Scientist: The starting design is a 68-residue minibinder against a STAS/SEC14 domain-containing protein from Microbulbifer.

Target: MPSSIEPLGEPVQEKAVSFQVRFNAATRVVNIGFFDRVDGAEKHAAVRQVAEKYGHLHPLLVLADVRKADIQMSLEERRALGSYIAHLPGISQGRFAVLHAPEYNANVVIDSAARKEGLALMEFVTEQAAEHWLIGDEH

Starting binder: MAPSGETPEQRRERERLSREQLDQIADLSERLDGLSDGGPERAKAEAELRALIDAHARYLVRQEAAAQ

Computed backbone of the complex, before any changes:
Amino acid sequence: MPSSIEPLGEPVQEKAVSFQVRFNAATRVVNIGFFDRVDGAEKHAAVRQVAEKYGHLHPLLVLADVRKADIQMSLEERRALGSYIAHLPGISQGRFAVLHAPEYNANVVIDSAARKEGLALMEFVTEQAAEHWLIGDEH
Amino acid sequence: MAPSGETPEQRRERERLSREQLDQIADLSERLDGLSDGGPERAKAEAELRALIDAHARYLVRQEAAAQ
């Protein structure tokens, strides 16, 4: 049951706060916010939700915000996820901006694997730089 | 085009350098999977990976600050 489009208005369930997917209709950017402890199952769920709901968009523009995330995945799991994203139908043609904290890129191993396999991905430390790159005319 | 200082050529070079750093990180993380837990070779490779990750984040901070 896809419930990620609307904010939750009810009492918090366990693990309900680890990621949110929101679509900005004005910019057409899909925002994925990750926060607190995030494991591999949650990362895969977020990616599949974007694929199912927005994988038909041309262009698909995704801002993945990991500034507040504590990613709980081994290096092997991180590389496998990056490879998975780079080849997932609906996702692999997208453009991805990863927004990370200035002092530490929590997503870097995932990003490096995806980028090595051809995903259009760049990393940023300010929201403005990330959005400019996603929305700019250079596509 | 952009009055705040970065030409299209400079942007392309910045993006190329960022990709090179990410490729180095990918290669080193893959090498780590082949090393035994707790061994001195793994510990050295982990430190090297952390240094690359830190250098990449600092590079981005400087590049985005310069673009202001």

How does it sit?

Colleague: Its first helix runs along the target's Met122, Ser112 and Arg79, while its second covers Val108 and the stretch from Glu123 to Thr126. Residues numbered above 68 are always the target's. Every structure and outcome here is computed, with nothing measured in a lab.

Scientist: The binder's His56 hydrogen-bonds to target Glu123. What does H56F do?

Colleague: It is predicted to bind far more tightly and becomes the incumbent, the design further swaps build on. Phe56 rests against Glu123 without the hydrogen bond, and binder Ser18 gains contact with Met122. A nonpolar ring probably packs better here.

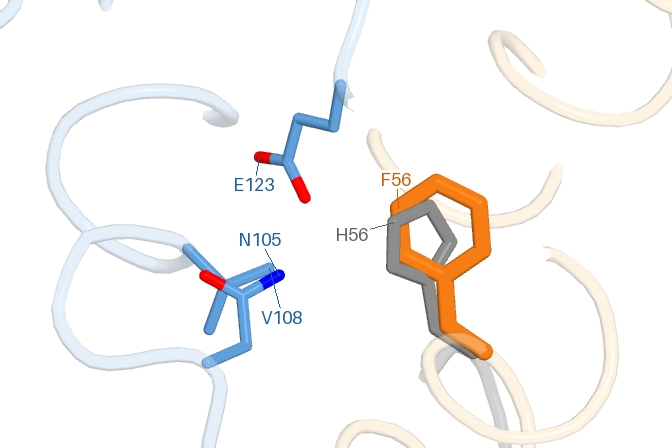
H56F near target Asn105, Val108 and Glu123, with the old side chain gray, the new one orange and target residues blue. Dashes in these pictures mark polar contacts in a single prediction; the text follows the consensus of the predictions, so the two can differ.

Scientist: Binder Glu64 hydrogen-bonds to the backbone of Val125 and Thr126, and to Thr126's side chain. What about E64H?

Colleague: That ranks far worse. His64 keeps the Val125 bond but loses both bonds to Thr126, suggesting that a ring cannot match the carboxylate's fit to this loop.

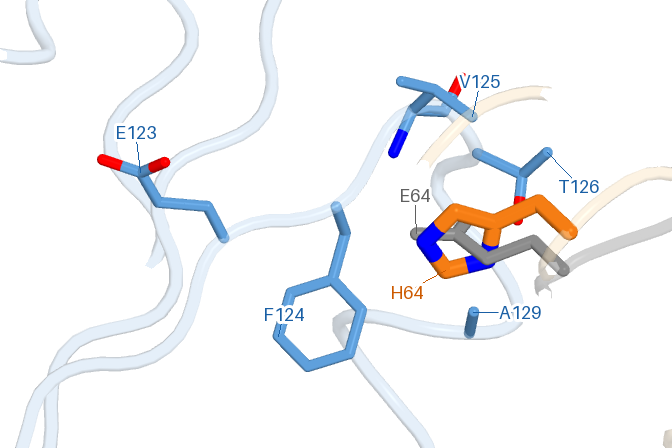
E64H beside target Phe124, Val125 and Thr126.

Scientist: And E64Q, against that same loop?

Colleague: It is predicted to destabilize the complex greatly. Gln64 bonds to the backbone of Glu123, Val125 and Thr126 but misses Thr126's side chain. Both replacements give up that bond and the negative charge, so either could matter.

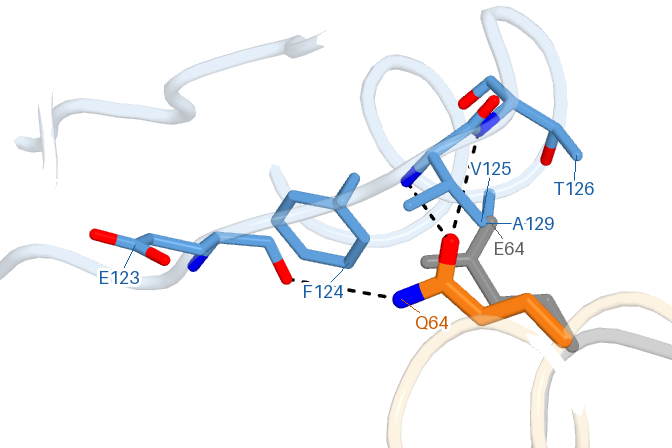
E64Q beside target Glu123, Val125 and Thr126.

Scientist: S4E changes a binder loop residue that grazes His132. Any effect?

Colleague: The ranking is essentially unchanged, so the incumbent stays. Glu4 finds no lasting partner on the target.

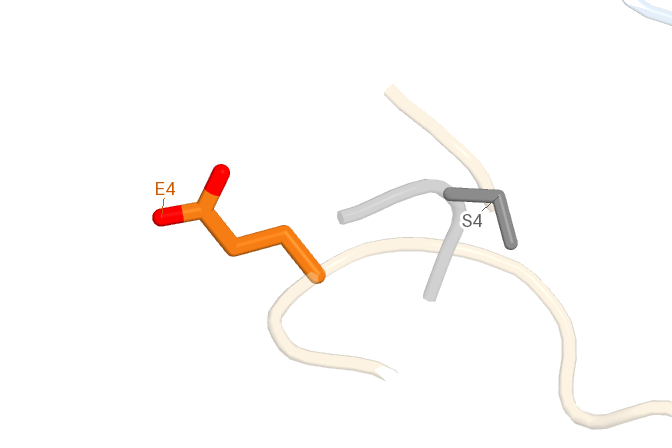
S4E, with the old binder laid onto the new pose and no target residue near enough to draw.

Scientist: Take R11P/E30D/L60Q. In the incumbent, Arg11 touches Trp133, Glu30 pairs with Lys116, and Leu60 lies against His100 and Glu123.

Colleague: The predicted effect is strongly negative. Pro11 loses target contact, Asp30 pairs with Arg79 and Lys116, and Gln60 hydrogen-bonds to His100 and Glu123's backbone. Proline may disturb the helix, or position 60 may need a nonpolar group, but the swaps cannot be separated.

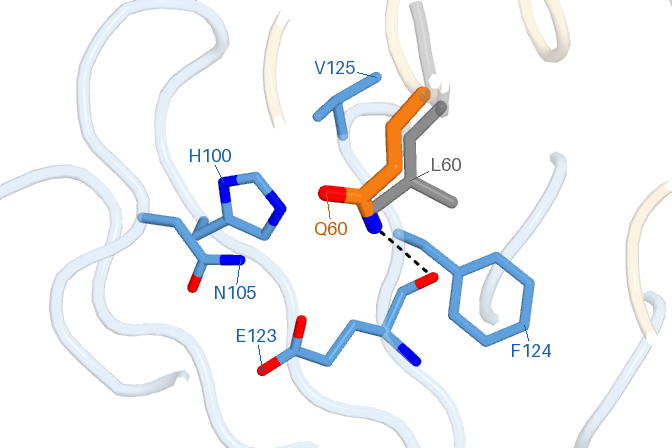
L60Q near target His100 and Glu123.

Scientist: What of S4A/P8D/V61L? Binder Ser4 and Pro8 brush His132 and Glu138 respectively, while Val61 sits on Pro102 and Val125.

Colleague: This variant ranks far worse. Ala4 and Asp8 make no stable contact, and Leu61 keeps Pro102 but loses Val125. Leucine may fit less well than compact valine, though it isn't tried alone.

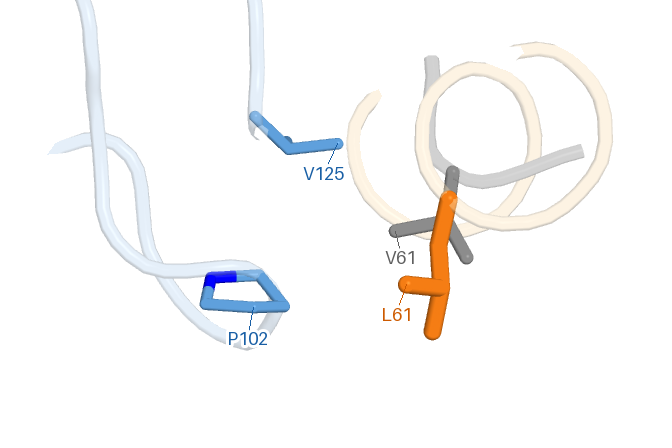
V61L with target Pro102 and Val125.

Scientist: Binder Asp33 forms a salt bridge with Arg79, close to the like-charged Glu76. How does D33E fare?

Colleague: It is predicted to stabilize the complex and is carried forward. Glu33 keeps the bridge and touches Glu76 despite their shared charge. Binder Ala26 and Ser29 gain contacts with Lys116 and Arg79, so the extra length may let the helix settle better.

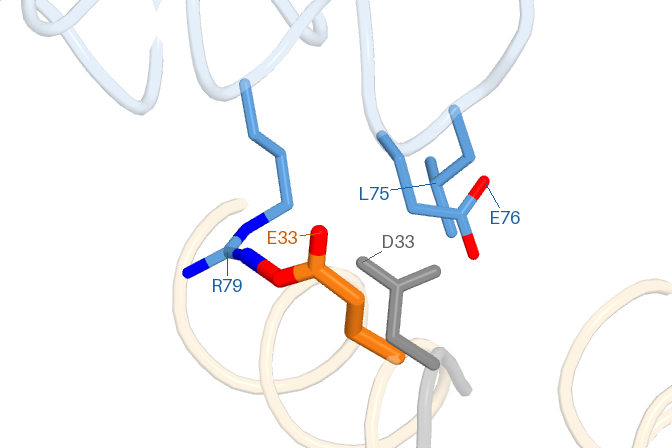
D33E near target Leu75, Glu76 and Arg79.

Scientist: The binder's Ala57 only skims His100 and Pro102. What does A57T give?

Colleague: About the same ranking, and it isn't kept. Thr57 hydrogen-bonds to Asn105, but binder Leu60 loses His100 and Leu22 loses Glu123, perhaps cancelling the gain.

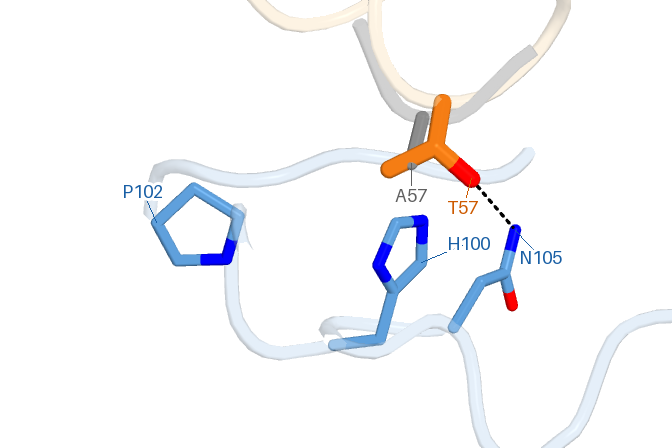
A57T among target His100, Pro102 and Asn105.

Scientist: And S18N, where the binder's serine lightly touches Met122?

Colleague: The predicted effect is neutral, so Ser18 stays. Asn18 meets Met122 and bonds to Glu123's backbone, and the contacts don't explain why that brings nothing.

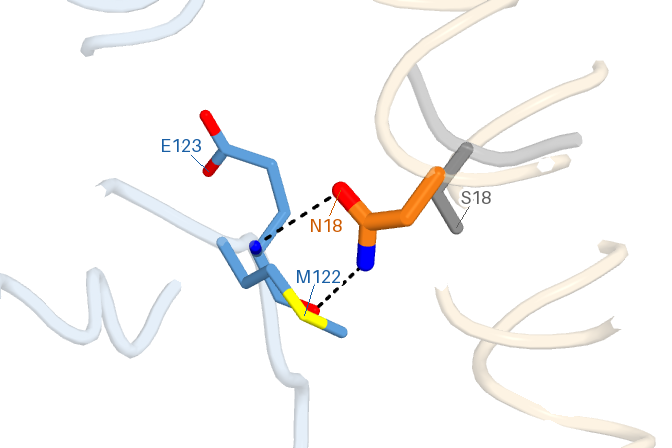
S18N beside target Met122 and Glu123.

Scientist: Binder Arg19 lies against another positive residue, target Arg115. What happens with R19I?

Colleague: It ranks level with the incumbent, which stands. Ile19 touches Arg115 and Met122 without the charge repulsion, but binder Leu22 loses Glu123, possibly an even trade.

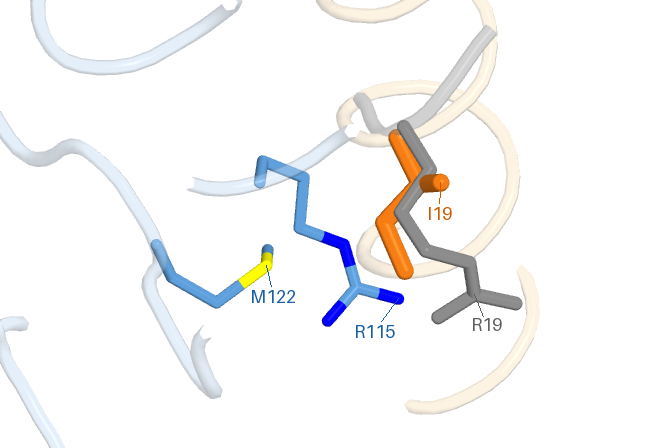
R19I with target Arg115 and Met122.

Scientist: Consider M1S/I25L/L60E. Binder Met1 touches His132, Ile25 touches Ser112, and Leu60 rests on His100 and Glu123.

Colleague: It ranks far worse. No reliable binding arrangement emerges, so there are no new contacts to read. Repulsion between Glu60 and target Glu123 is plausible, but the other swaps may contribute.

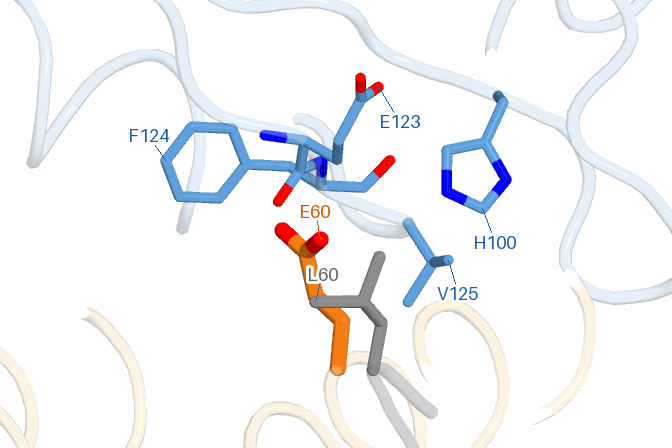
L60E, with the variant laid onto the earlier design's pose, near target His100 and Glu123.

Scientist: How about L22M/E33D/F56H? Binder Leu22 contacts Ser112, Arg115 and Glu123, Glu33 pairs with Arg79, and Phe56 leans on Glu123.

Colleague: The variant is predicted to bind far more weakly. Met22 adds contact with Asp111, Asp33 holds the salt bridge, and His56 bonds to Glu123 again. Undoing two earlier gains probably explains the drop, leaving methionine's own effect unknown.

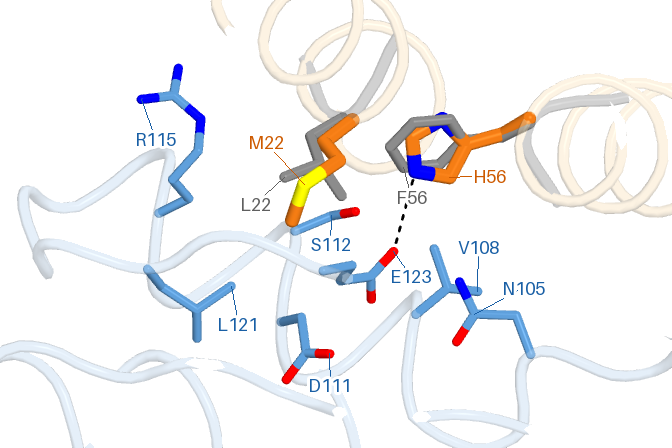
L22M and F56H near target Asp111, Ser112, Arg115 and Glu123.

Scientist: And A2P/E15Y/R19I? Binder Ala2 has no regular partner, Glu15 touches Met122 and hydrogen-bonds to Trp133, and Arg19 adjoins Arg115.

Colleague: The predicted effect is positive, and all three enter the incumbent. Tyr15 lies against Met122 and Trp133 and hydrogen-bonds to Asp137, Ile19 contacts Arg115 and Met122, and Pro2 stays free. Since R19I alone is neutral, tyrosine covering that nonpolar patch is the likeliest cause, although the swaps may cooperate.

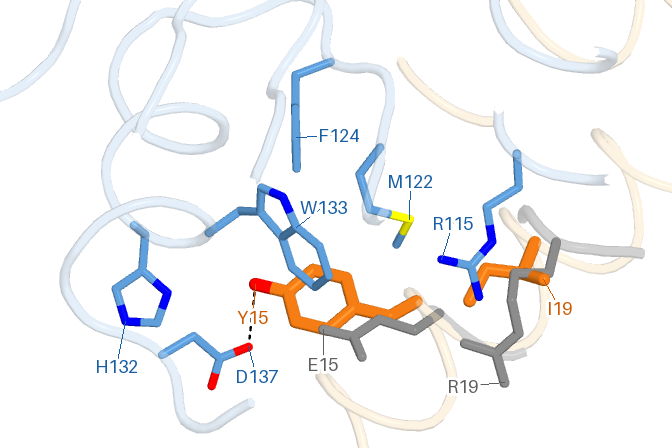
E15Y and R19I with target Arg115, Met122, Trp133 and Asp137.

Scientist: Binder Ser29 sits against Arg79. What follows from S29E?

Colleague: It ranks worse and is dropped. Glu29 reaches Val109 and bonds to Ser112, but binder Glu30, Leu32 and Glu33 lose their packing against Arg79, Leu75 and Glu76 respectively. The larger side chain may displace that end of the helix.

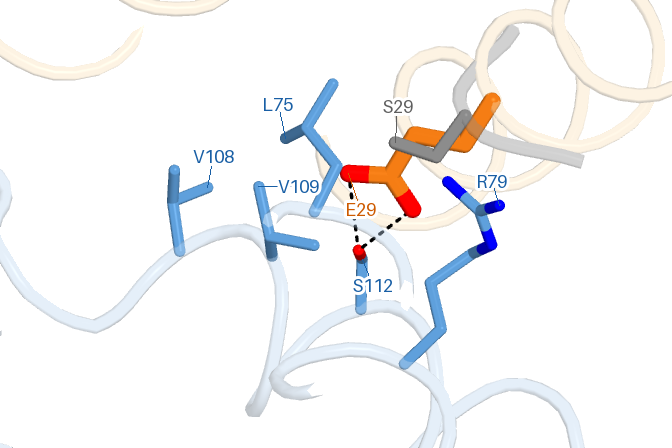
S29E among target Arg79, Val109 and Ser112.

Scientist: Binder Glu33 touches Glu76 and pairs with Arg79. What about E33S?

Colleague: Predicted binding hardly moves, and Glu33 stays. Ser33 hydrogen-bonds to Arg79, which may substitute for the salt bridge while avoiding a negative charge near Glu76.

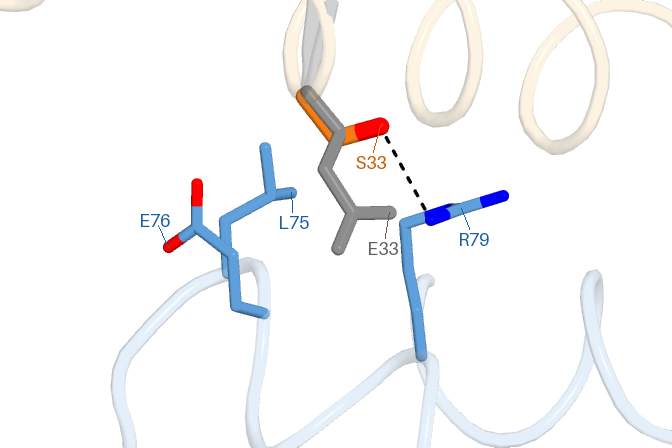
E33S near target Glu76 and Arg79.

Scientist: What does A57T do in this incumbent, where Ala57 brushes His100, Pro102 and Asn105?

Colleague: Again the ranking holds steady, and alanine remains. Thr57 bonds to Asn105 while binder Leu60 loses Val125, which looks like another trade.

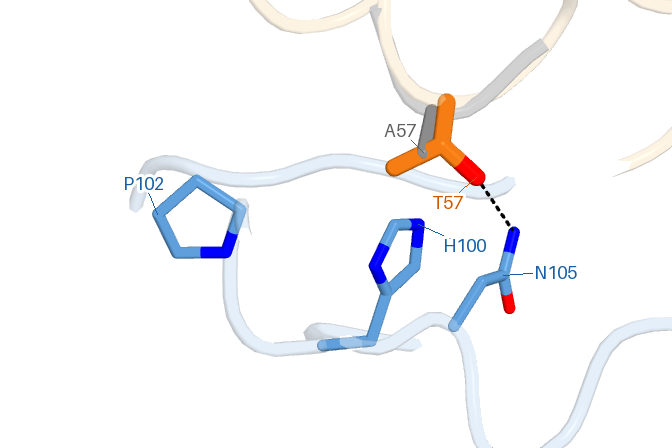
A57T beside target His100, Pro102 and Asn105.

Scientist: Binder Ala26 contacts Ser112 and Lys116. And A26Y?

Colleague: No appreciable change is predicted, so it isn't adopted. Tyr26 adds Ala113, but binder Ile25 loses Ser112 and Asp27 loses its salt bridge to Lys116, perhaps offsetting the added surface.

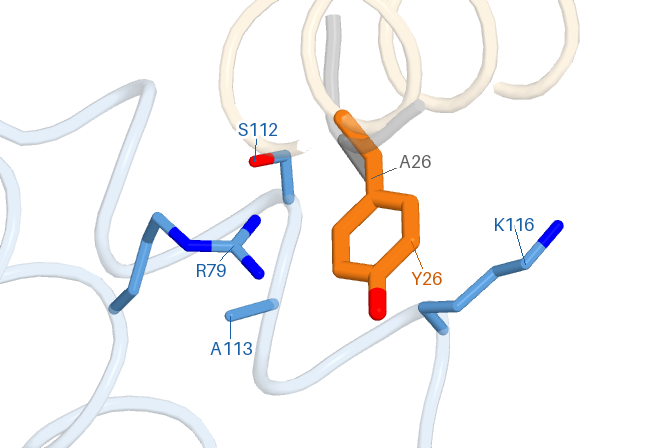
A26Y with target Ser112, Ala113 and Lys116.

Scientist: Which design comes out best overall?

Colleague: The one carrying A2P/E15Y/R19I/D33E/H56F. It ranks far better than the start, with a confidently predicted interface.

Final binder: MPPSGETPEQRRERYRLSIEQLDQIADLSERLEGLSDGGPERAKAEAELRALIDAFARYLVRQEAAAQ

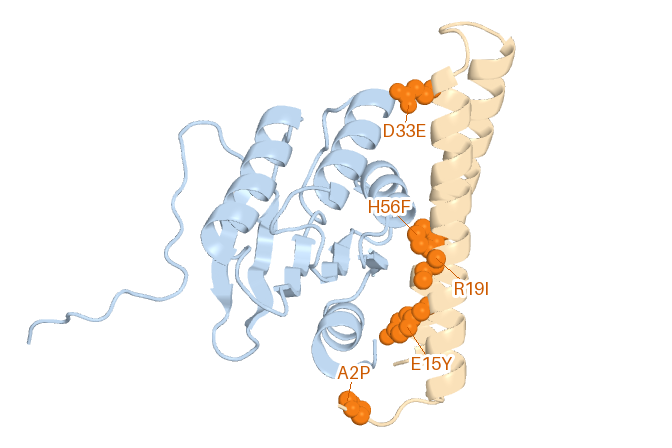
The final complex, with the target pale blue, the binder pale orange and side chains that differ from the start as orange spheres.

Scientist: So what does this target want from a binder?

Colleague: The predictions most clearly favor phenylalanine at 56, against target Val108 and Glu123, and glutamate at 64, bonding to the Val125–Thr126 loop. Position 33 favors a polar partner for Arg79, with glutamate ahead of aspartate and serine about as good as glutamate. Less certainly, because the evidence comes from combined swaps, they favor Tyr15 with Ile19 over Met122, and nonpolar Leu60 and Val61.

They argue against histidine at 56, histidine or glutamine at 64, glutamate in place of the small Ser29, and possibly polar residues at 60 or proline at 11. Extra contacts at 18, 26 or 57 bring no predicted gain, so a new contact is best weighed against what the rest of the interface gives up.